Biochemist: The target is a DUF2187 domain-containing protein from Lactobacillaceae, and the binder is an antibody Fv, numbered sequentially along each chain.

Target: MAQISVGDRVKCQKNGNTDYDFYAKVEKIYENSAFVTITHYDLRDDINVAELQYRAVIALKKMKPAKPTAGEAKQLQAVSAAMLAE

Starting design: VH: EVQLLQSGAELVRPGALVKLSCKASGFTFTSYKIHWVKQRPEQGLEWFGWINVSDGVKIYDPKFQGKASITADTSSNTAYLQLSSLTSEDTAVYYCAGSDVRRFYMEYWGQGTSVTVSS VL: DVLMTQTPLSLPVSLGDQASISCRSSQSLLGKQGNHFLEWYLQKPGQSPKLLIYKLSNRASGVPDRFSGSGSGTDFTLKISRVEAEDLGVYYCFQTKDMPFTFGGGTKLEIK

Computed backbone of the complex, before any changes:
Amino acid sequence: MAQISVGDRVKCQKNGNTDYDFYAKVEKIYENSAFVTITHYDLRDDINVAELQYRAVIALKKMKPAKPTAGEAKQLQAVSAAMLAE
Amino acid sequence: EVQLLQSGAELVRPGALVKLSCKASGFTFTSYKIHWVKQRPEQGLEWFGWINVSDGVKIYDPKFQGKASITADTSSNTAYLQLSSLTSEDTAVYYCAGSDVRRFYMEYWGQGTSVTVSS
Amino acid sequence: DVLMTQTPLSLPVSLGDQASISCRSSQSLLGKQGNHFLEWYLQKPGQSPKLLIYKLSNRASGVPDRFSGSGSGTDFTLKISRVEAEDLGVYYCFQTKDMPFTFGGGTKLEIK
Repeated sequence: MAQISVGDRVKCQKNGNTDYDFYAKVEKIYENSAFVTITHYDLRDDINVAELQYRAVIALKKMKPAKPTAGEAKQLQAVSAAMLAE
Repeated sequence: EVQLLQSGAELVRPGALVKLSCKASGFTFTSYKIHWVKQRPEQGLEWFGWINVSDGVKIYDPKFQGKASITADTSSNTAYLQLSSLTSEDTAVYYCAGSDVRRFYMEYWGQGTSVTVSS
Repeated sequence: DVLMTQTPLSLPVSLGDQASISCRSSQSLLGKQGNHFLEWYLQKPGQSPKLLIYKLSNRASGVPDRFSGSGSGTDFTLKISRVEAEDLGVYYCFQTKDMPFTFGGGTKLEIK
């Protein structure tokens, strides 16, 4: 099992927080879970991710090191600071 | 009506263990996180952890690691807080509070349980 | 831990006055999407805390529009435009940017 560290990019399995899997950056690690900020998510989770304020706590066993593929990056909603420049 | 009903006051001796309950009604228990908050007069409110009832994931403030144990029983819609190795510093009112699993702020609050640790 | 500092500790007012309560955080509470991880809770005498304001400026269900939250970064304000007797109690700011989540020390709103 790959070791997860702060700063890692991970793919997280869906749970009660979201309806679909998502990609995130690890911000803090706890005993059996991590606090992550969501980087890419399925647009169908747009309301759920907004309610989460773009972060979640996910069990370590439900995540693995990964970044979106080029194809996924085109299909997934990226979290962007540009929409907030107003 | 959404309600979190907490167990009654506890008077216990130092070194003892106590288990407090928080029974939920009026919402789908597995769609919520149950937070725990401690209140001493000098310190105000202190958040110290939660359990996400949808997936069982628990988070503790490091200062409460080993002191507090948070659990939930979905068959009875009840969350529990166990406090161990009690000292006078544990004398406080303990609140449970609920948030939707997709939110981090505490929308619903129980009435609080007073715990008094006395020699 | 994110330190939350509230001022004043006690705020005596007359009914009908405007009240203003300050909360400062030791770290920015601004998210990448421009959102703020800042809530306000009110604990009336003898009662449990209740959610008053979430995500900086959104009033919780049933909260009158005389309550407004504002601020940015590390500096936040709760305003009550016309204080009523039901508004008396202790106000706490609360951050959810970083674990552990932390409350401010509280501001007691009381009658002169």

How does it sit?

Structural biologist: Every structure and outcome here comes from computational prediction, not measurement. Heavy-chain CDR-H3 lies against the target's short helix carrying Asn48, Glu51 and Leu52, while CDR-H2 covers target Tyr30, Val57 and Ala59. Light-chain CDR-L1 meets target Gln53 and Tyr54, and CDR-L3 reaches target Lys28 and Arg55.

Biochemist: What is heavy-chain p.Val57Tyr + p.Val101His likely to do to binding?

Structural biologist: Likely diminish it sharply. Heavy-chain Val57 rests on target Ala59, and heavy-chain Val101 grazes target Gly16, Asn17 and Leu52. The variant has no reliable pose. Either larger ring could crowd the interface, but their effects can't be separated.

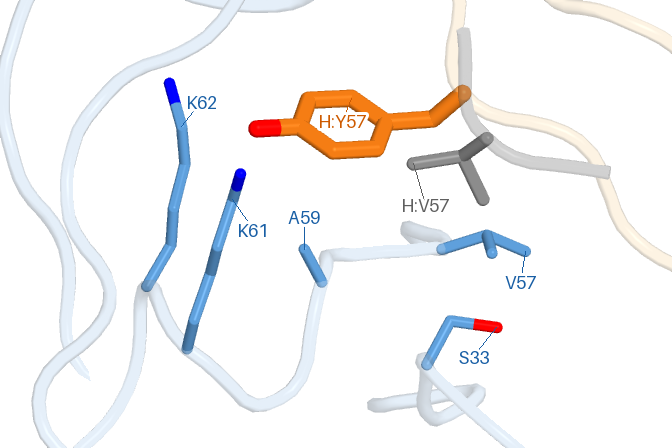
Heavy-chain p.Val57Tyr near target Val57 and Ala59, with the old side chain gray, the new one orange and target residues blue. Dashes in these pictures mark polar contacts in a single prediction; the discussion ignores those that don't recur across predictions.

Biochemist: Should heavy-chain p.Tyr105Arg + light-chain p.Gly34Trp go into affinity maturation?

Structural biologist: Optional; predicted binding seems unaffected. The tyrosine only brushes target Glu51, whereas the arginine forms a salt bridge with it. Light-chain position 34 makes no lasting contact either way. Heavy-chain Arg103 already pairs with that glutamate, so another charge may add little. We keep the starting design.

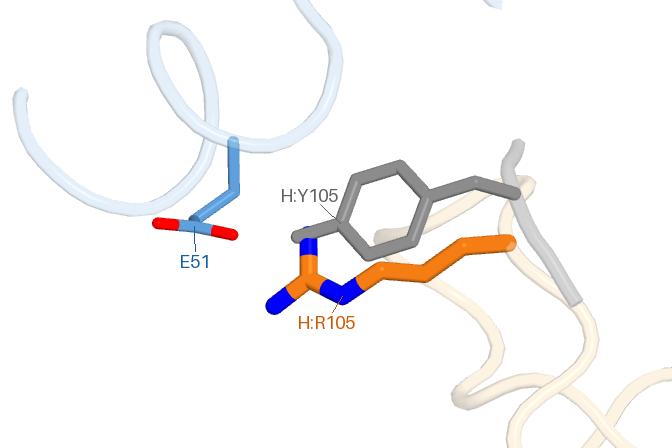
Heavy-chain p.Tyr105Arg beside target Glu51.

Biochemist: What's your best estimate: does heavy-chain p.Arg102Ala + light-chain p.Gln33Leu strengthen, weaken or preserve binding?

Structural biologist: Weakens it greatly, by this prediction. The arginine lies against target Asn17, Asn48 and Leu52 and hydrogen-bonds to Asn48, while the glutamine contacts target Tyr54, Val79 and Leu84. No dependable pose remains. Alanine could not fill the arginine's space, though the leucine may share the blame.

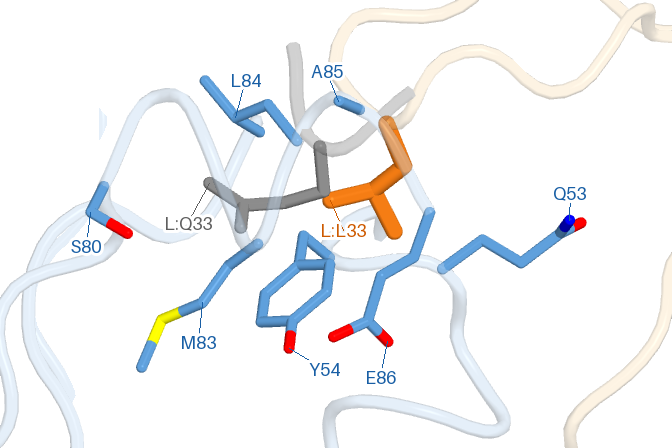
Light-chain p.Gln33Leu near target Tyr54, Met83 and Leu84.

Biochemist: Compare heavy-chain p.Phe104Ile with the working design: which binds more tightly?

Structural biologist: The working design is predicted to, by a wide margin. The phenylalanine nestles against target Leu52 and Arg55, and with isoleucine the complex can't be placed with confidence. Greasiness alone seems insufficient: a branched side chain probably cannot reproduce the ring's flat packing surface.

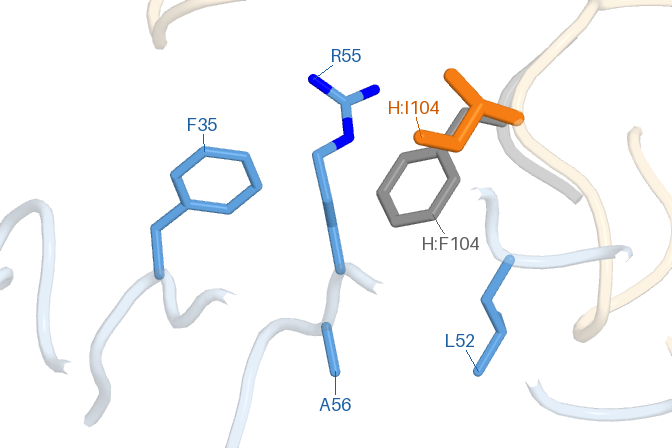
Heavy-chain p.Phe104Ile near target Leu52 and Arg55.

Biochemist: Is heavy-chain p.Phe104Ile + light-chain p.Gly34Asp an upgrade?

Structural biologist: No, it's a large predicted downgrade, again without a trustworthy pose. The isoleucine does that alone. The aspartate, replacing a glycine with no persistent target contact, fails to rescue it.

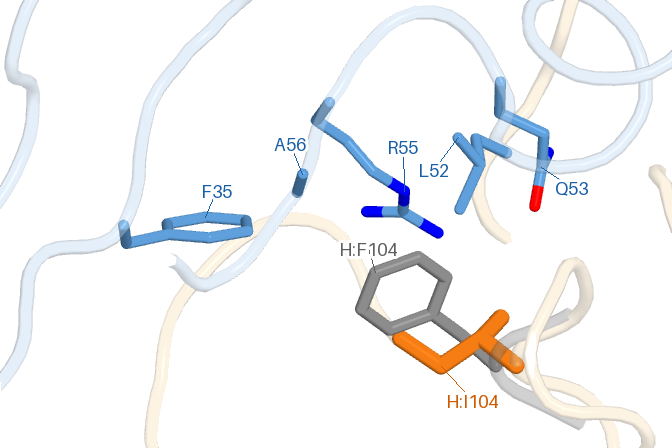
Heavy-chain p.Phe104Ile overlaid on the earlier design's pose, near target Leu52 and Arg55.

Biochemist: Before I order light-chain p.Asp98Tyr, does it hurt binding?

Structural biologist: Yes, predicted binding suffers. The aspartate forms a salt bridge with target Lys28, which neutral tyrosine cannot replace. The variant's pose is uncertain, so losing that charge pair is only the likely explanation.

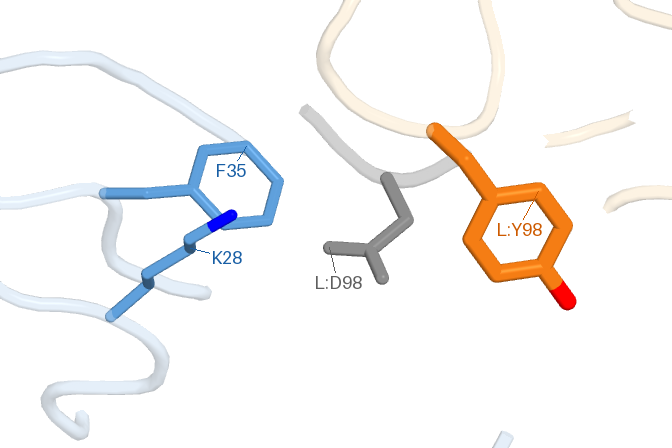
Light-chain p.Asp98Tyr near target Lys28 and Phe35.

Biochemist: What would you expect from heavy-chain p.Arg102His + light-chain p.Phe37Val?

Structural biologist: Enhanced predicted binding, so this becomes the working design. Histidine keeps the backbone-to-backbone hydrogen bond with target Leu52, still packs against target Asn17 and Asn48, and hydrogen-bonds to the Asn17 backbone instead of Asn48. Valine retains the phenylalanine's contact with target Gln53 but not Arg55, and light-chain Lys32 now engages target Gln53 and Tyr54. A compact polar ring may suit those asparagines, but neither substitution can claim sole credit.

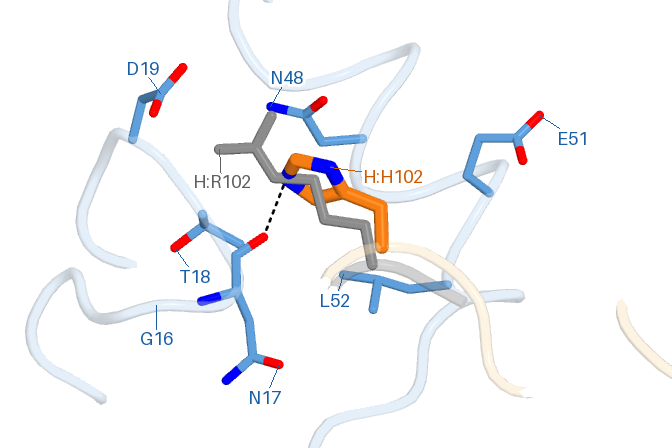
Heavy-chain p.Arg102His among target Asn17, Asn48 and Leu52.

Biochemist: Does heavy-chain p.Val101Ala belong in the maturation round?

Structural biologist: No; it seems to undermine predicted binding. Both residues merely skim target Gly16, Asn17 and Leu52, so the contacts don't explain the loss. Valine might help shape CDR-H3.

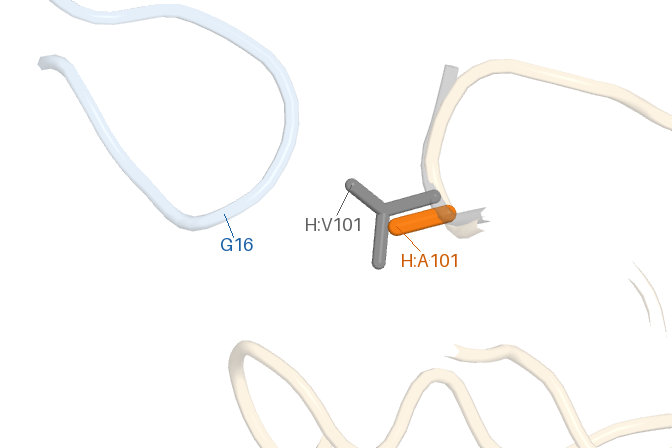
Heavy-chain p.Val101Ala near target Gly16.

Biochemist: What's your estimate for light-chain p.Lys32Leu?

Structural biologist: It preserves binding, as modelled. Lys32 lies against target Tyr54 and Met83, with hydrogen bonds involving target Gln53 and the Met83 backbone. Leucine gives up those bonds, keeps the packing and adds target Leu84. Hydrophobic contact may offset the polar loss. The working design keeps its lysine.

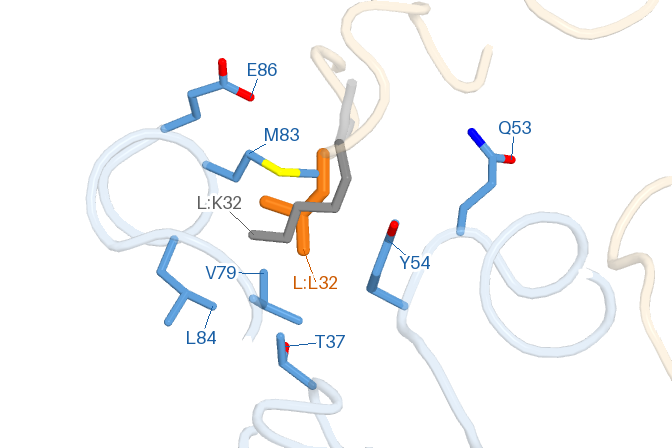
Light-chain p.Lys32Leu near target Tyr54, Met83 and Leu84.

Biochemist: Which binds more tightly, heavy-chain p.His102Phe + light-chain p.Pro100Ile or the working design?

Structural biologist: The working design, by prediction. Phenylalanine keeps the packing on target Asn17 and Asn48, but has no ring nitrogen to bond with the Asn17 backbone. Isoleucine loses the proline's faint contact with target Lys28, and hydrogen bonds to target Glu31, Ser33 and Gln53 also disappear. The nonpolar ring is a plausible cause, though not an isolated one.

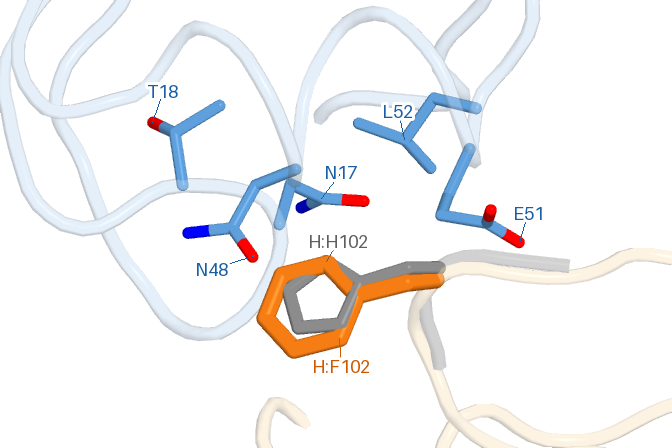
Heavy-chain p.His102Phe among target Asn17, Asn48 and Leu52.

Biochemist: Is heavy-chain p.Phe104Tyr an upgrade over the working design?

Structural biologist: No, it's a steep predicted downgrade. Tyrosine keeps the packing on target Leu52 and Arg55 and even hydrogen-bonds to their backbones. However, heavy-chain Val57 leaves target Ala59, and light-chain Lys32 and Gln33 lose hydrogen bonds to target Gln53 and Tyr54. Accommodating the hydroxyl may shift the antibody, costing more than the new bonds return.

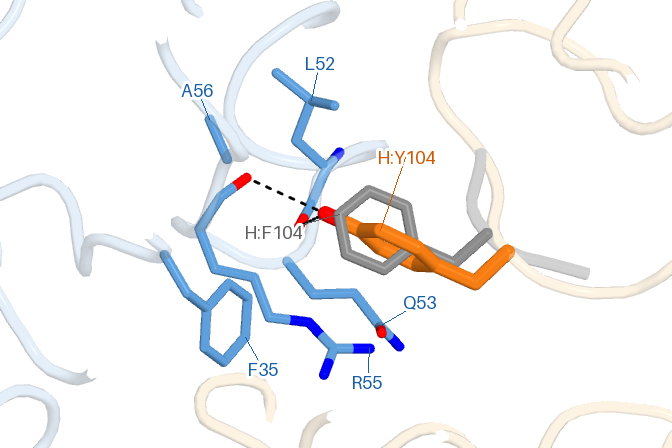
Heavy-chain p.Phe104Tyr near target Leu52 and Arg55.

Biochemist: Before light-chain p.Met99Phe goes on the order sheet, does it hurt binding?

Structural biologist: No, it's predicted to help, and we carry it forward. In the working design, the methionine rests on target Phe35. Phenylalanine covers both Phe35 and target Val57, and light-chain Thr96 gains a hydrogen bond to target Arg55. The ring probably fits this hydrophobic strand surface better, outweighing lost hydrogen bonds to target Glu31 and Ser33.

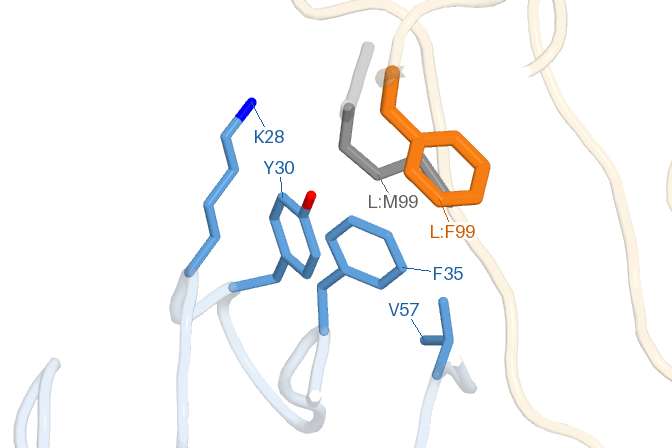
Light-chain p.Met99Phe near target Phe35 and Val57.

Biochemist: What is light-chain p.Lys32Ile + p.Gln33Gly likely to do?

Structural biologist: Likely enhance binding, and both join the working design. Isoleucine drops the lysine's hydrogen bonds, keeps target Tyr54 and Met83, and reaches target Thr37. Glycine gives up the glutamine's packing and its hydrogen bond to Tyr54, while heavy-chain His102 gains a bond to target Asn48. Leucine at light-chain position 32 was neutral, so hydrophobicity alone seems an incomplete explanation. Isoleucine's shape, glycine's flexibility or both may matter.

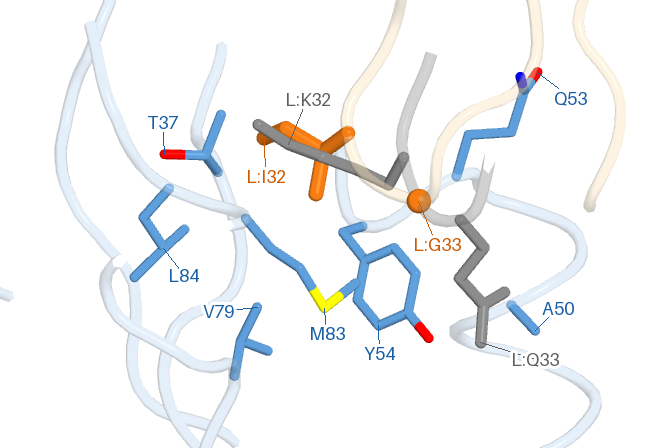
Light-chain p.Lys32Ile + p.Gln33Gly near target Thr37, Tyr54 and Met83.

Biochemist: Should heavy-chain p.His102Thr go into affinity maturation?

Structural biologist: No; modelled binding weakens. Threonine holds the backbone bond with target Leu52 and packs against Leu52 and Asn48, but loses target Asn17 and the hydrogen bond to Asn48. It is polar, yet probably too short to span both asparagines.

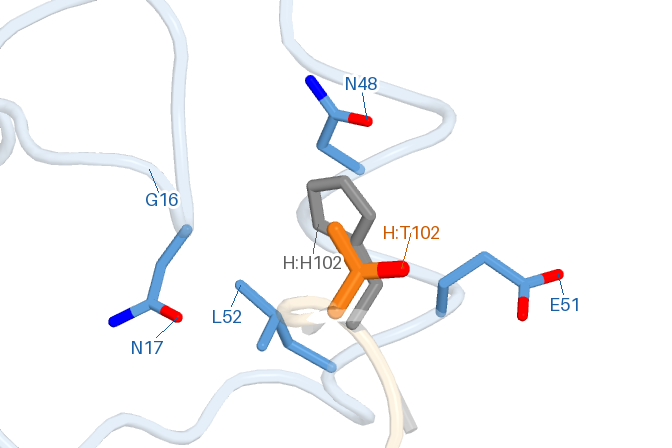
Heavy-chain p.His102Thr among target Asn17, Asn48 and Leu52.

Biochemist: Would you estimate that light-chain p.Phe99Trp strengthens, weakens or preserves binding?

Structural biologist: Weakens it drastically, by this prediction. Phenylalanine sits on target Phe35 and Val57, with a backbone hydrogen bond to target Lys28. Tryptophan loses all of that and rests on target Tyr30 instead. The double ring seems too large for a spot that accepts methionine and prefers phenylalanine.

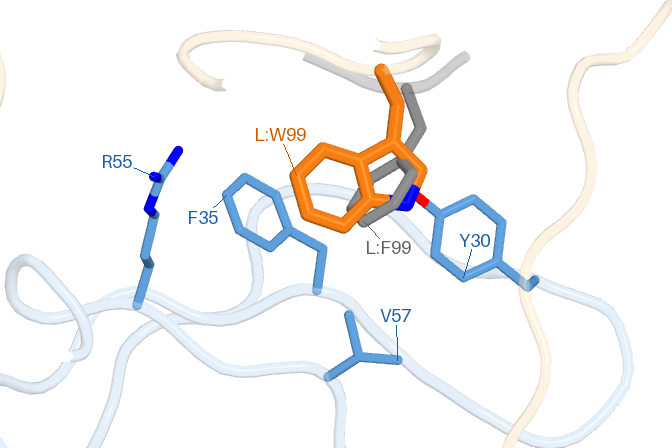
Light-chain p.Phe99Trp near target Tyr30, Phe35 and Val57.

Biochemist: Compare light-chain p.Asn35Asp with the working design: which is tighter?

Structural biologist: Neither; they look equivalent in the predictions. Both residues only graze target Gln53, so the added charge apparently has little to act on. The asparagine stays.

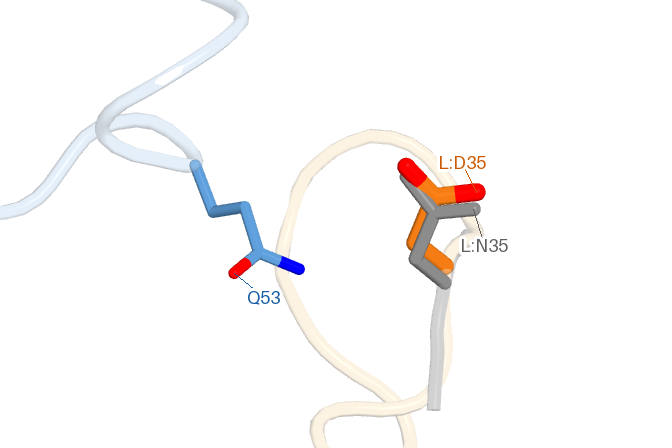
Light-chain p.Asn35Asp beside target Gln53.

Biochemist: Is heavy-chain p.Ser54Asp + p.Arg103Leu an upgrade?

Structural biologist: No, it's a predicted downgrade. The serine touches target Gly16, and the aspartate hydrogen-bonds to that glycine's backbone. Leucine, though, forfeits the arginine's salt bridge with target Glu51, and heavy-chain Asn52 loses its bond to target Asn17. The missing charge pair is a reasonable suspect, but either substitution could contribute.

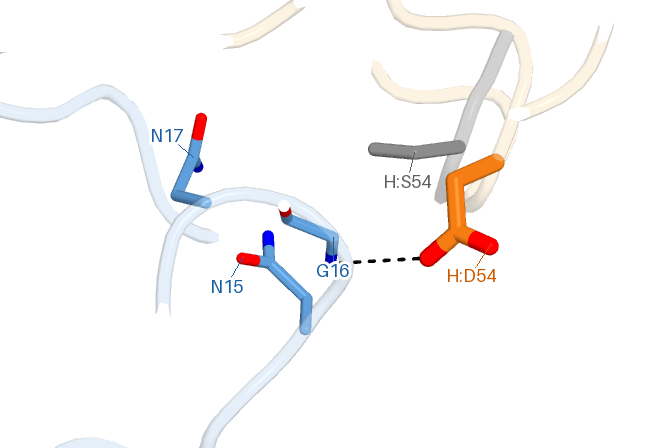
Heavy-chain p.Ser54Asp near target Asn15, Gly16 and Asn17.

Biochemist: Before I order heavy-chain p.Phe104Trp + light-chain p.Gly31Arg, does it hurt binding?

Structural biologist: No, it's predicted to be essentially neutral, and we leave the working design alone. Tryptophan keeps target Leu52 and Arg55, adds Ala56 and Val57, and hydrogen-bonds to the Leu52 backbone. Where glycine had no stable contact, arginine bonds to target Thr37 and the Gln53 and Tyr54 backbones, but approaches the similarly charged target Arg55. Repulsion and lost packing elsewhere may cancel the gains, or one substitution may mask the other. Tryptophan's fit here suggests that tyrosine's problem is not simply bulk.

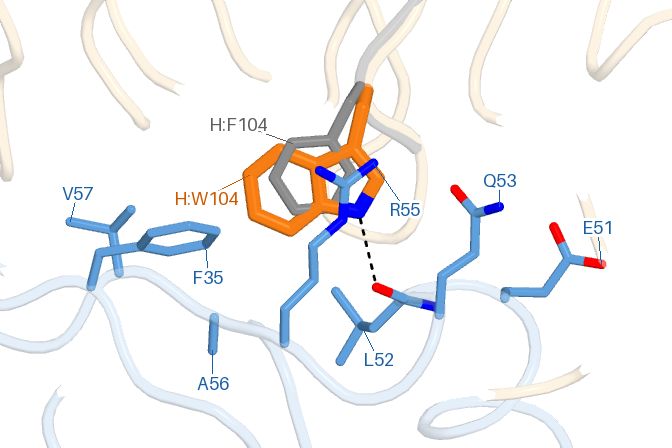
Heavy-chain p.Phe104Trp near target Leu52, Arg55, Ala56 and Val57.

Biochemist: Which design comes out best overall?

Structural biologist: The one with heavy-chain p.Arg102His and light-chain p.Lys32Ile + p.Gln33Gly + p.Phe37Val + p.Met99Phe. It is predicted to bind far better than the start, with a confidently modelled interface.

Final design: VH: EVQLLQSGAELVRPGALVKLSCKASGFTFTSYKIHWVKQRPEQGLEWFGWINVSDGVKIYDPKFQGKASITADTSSNTAYLQLSSLTSEDTAVYYCAGSDVHRFYMEYWGQGTSVTVSS VL: DVLMTQTPLSLPVSLGDQASISCRSSQSLLGIGGNHVLEWYLQKPGQSPKLLIYKLSNRASGVPDRFSGSGSGTDFTLKISRVEAEDLGVYYCFQTKDFPFTFGGGTKLEIK

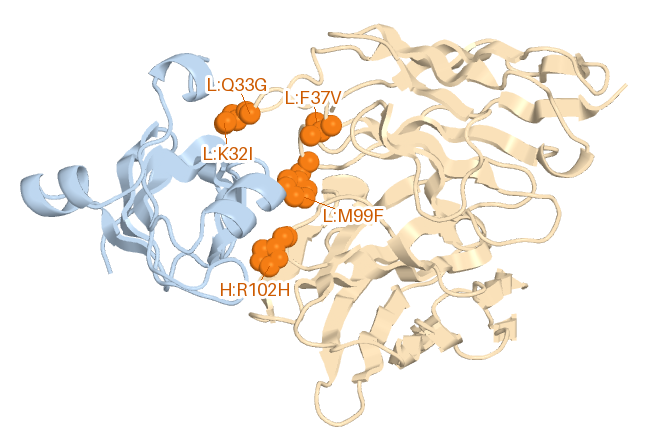
The whole final complex, with the target pale blue, the binder pale orange and side chains that differ from the start as orange spheres.

Biochemist: So what does this target want from a binder?

Structural biologist: The predictions favor phenylalanine at heavy-chain position 104, against target Leu52 and Arg55, and at light-chain position 99, over target Phe35 and Val57. At heavy-chain position 102 they favor histidine, a polar ring that reaches target Asn17 and Asn48 while its backbone pairs with target Leu52.

Around that core, they support keeping the salt bridges from light-chain Asp98 to target Lys28 and, less certainly, from heavy-chain Arg103 to target Glu51. Isoleucine at light-chain position 32 suits target Tyr54 and Met83, at least with glycine beside it. Heavy-chain Val101 is worth retaining, and heavy-chain Trp50, Val57 and Ile59 supply hydrophobic cover for target Tyr30, Val57 and Ala59.

They disfavor isoleucine or tyrosine at heavy-chain position 104, tryptophan at light-chain position 99, and short or probably nonpolar side chains at heavy-chain position 102. An extra hydrogen bond or salt bridge does not by itself improve predicted binding; side chains that fit without displacing their neighbors' contacts seem the better choice.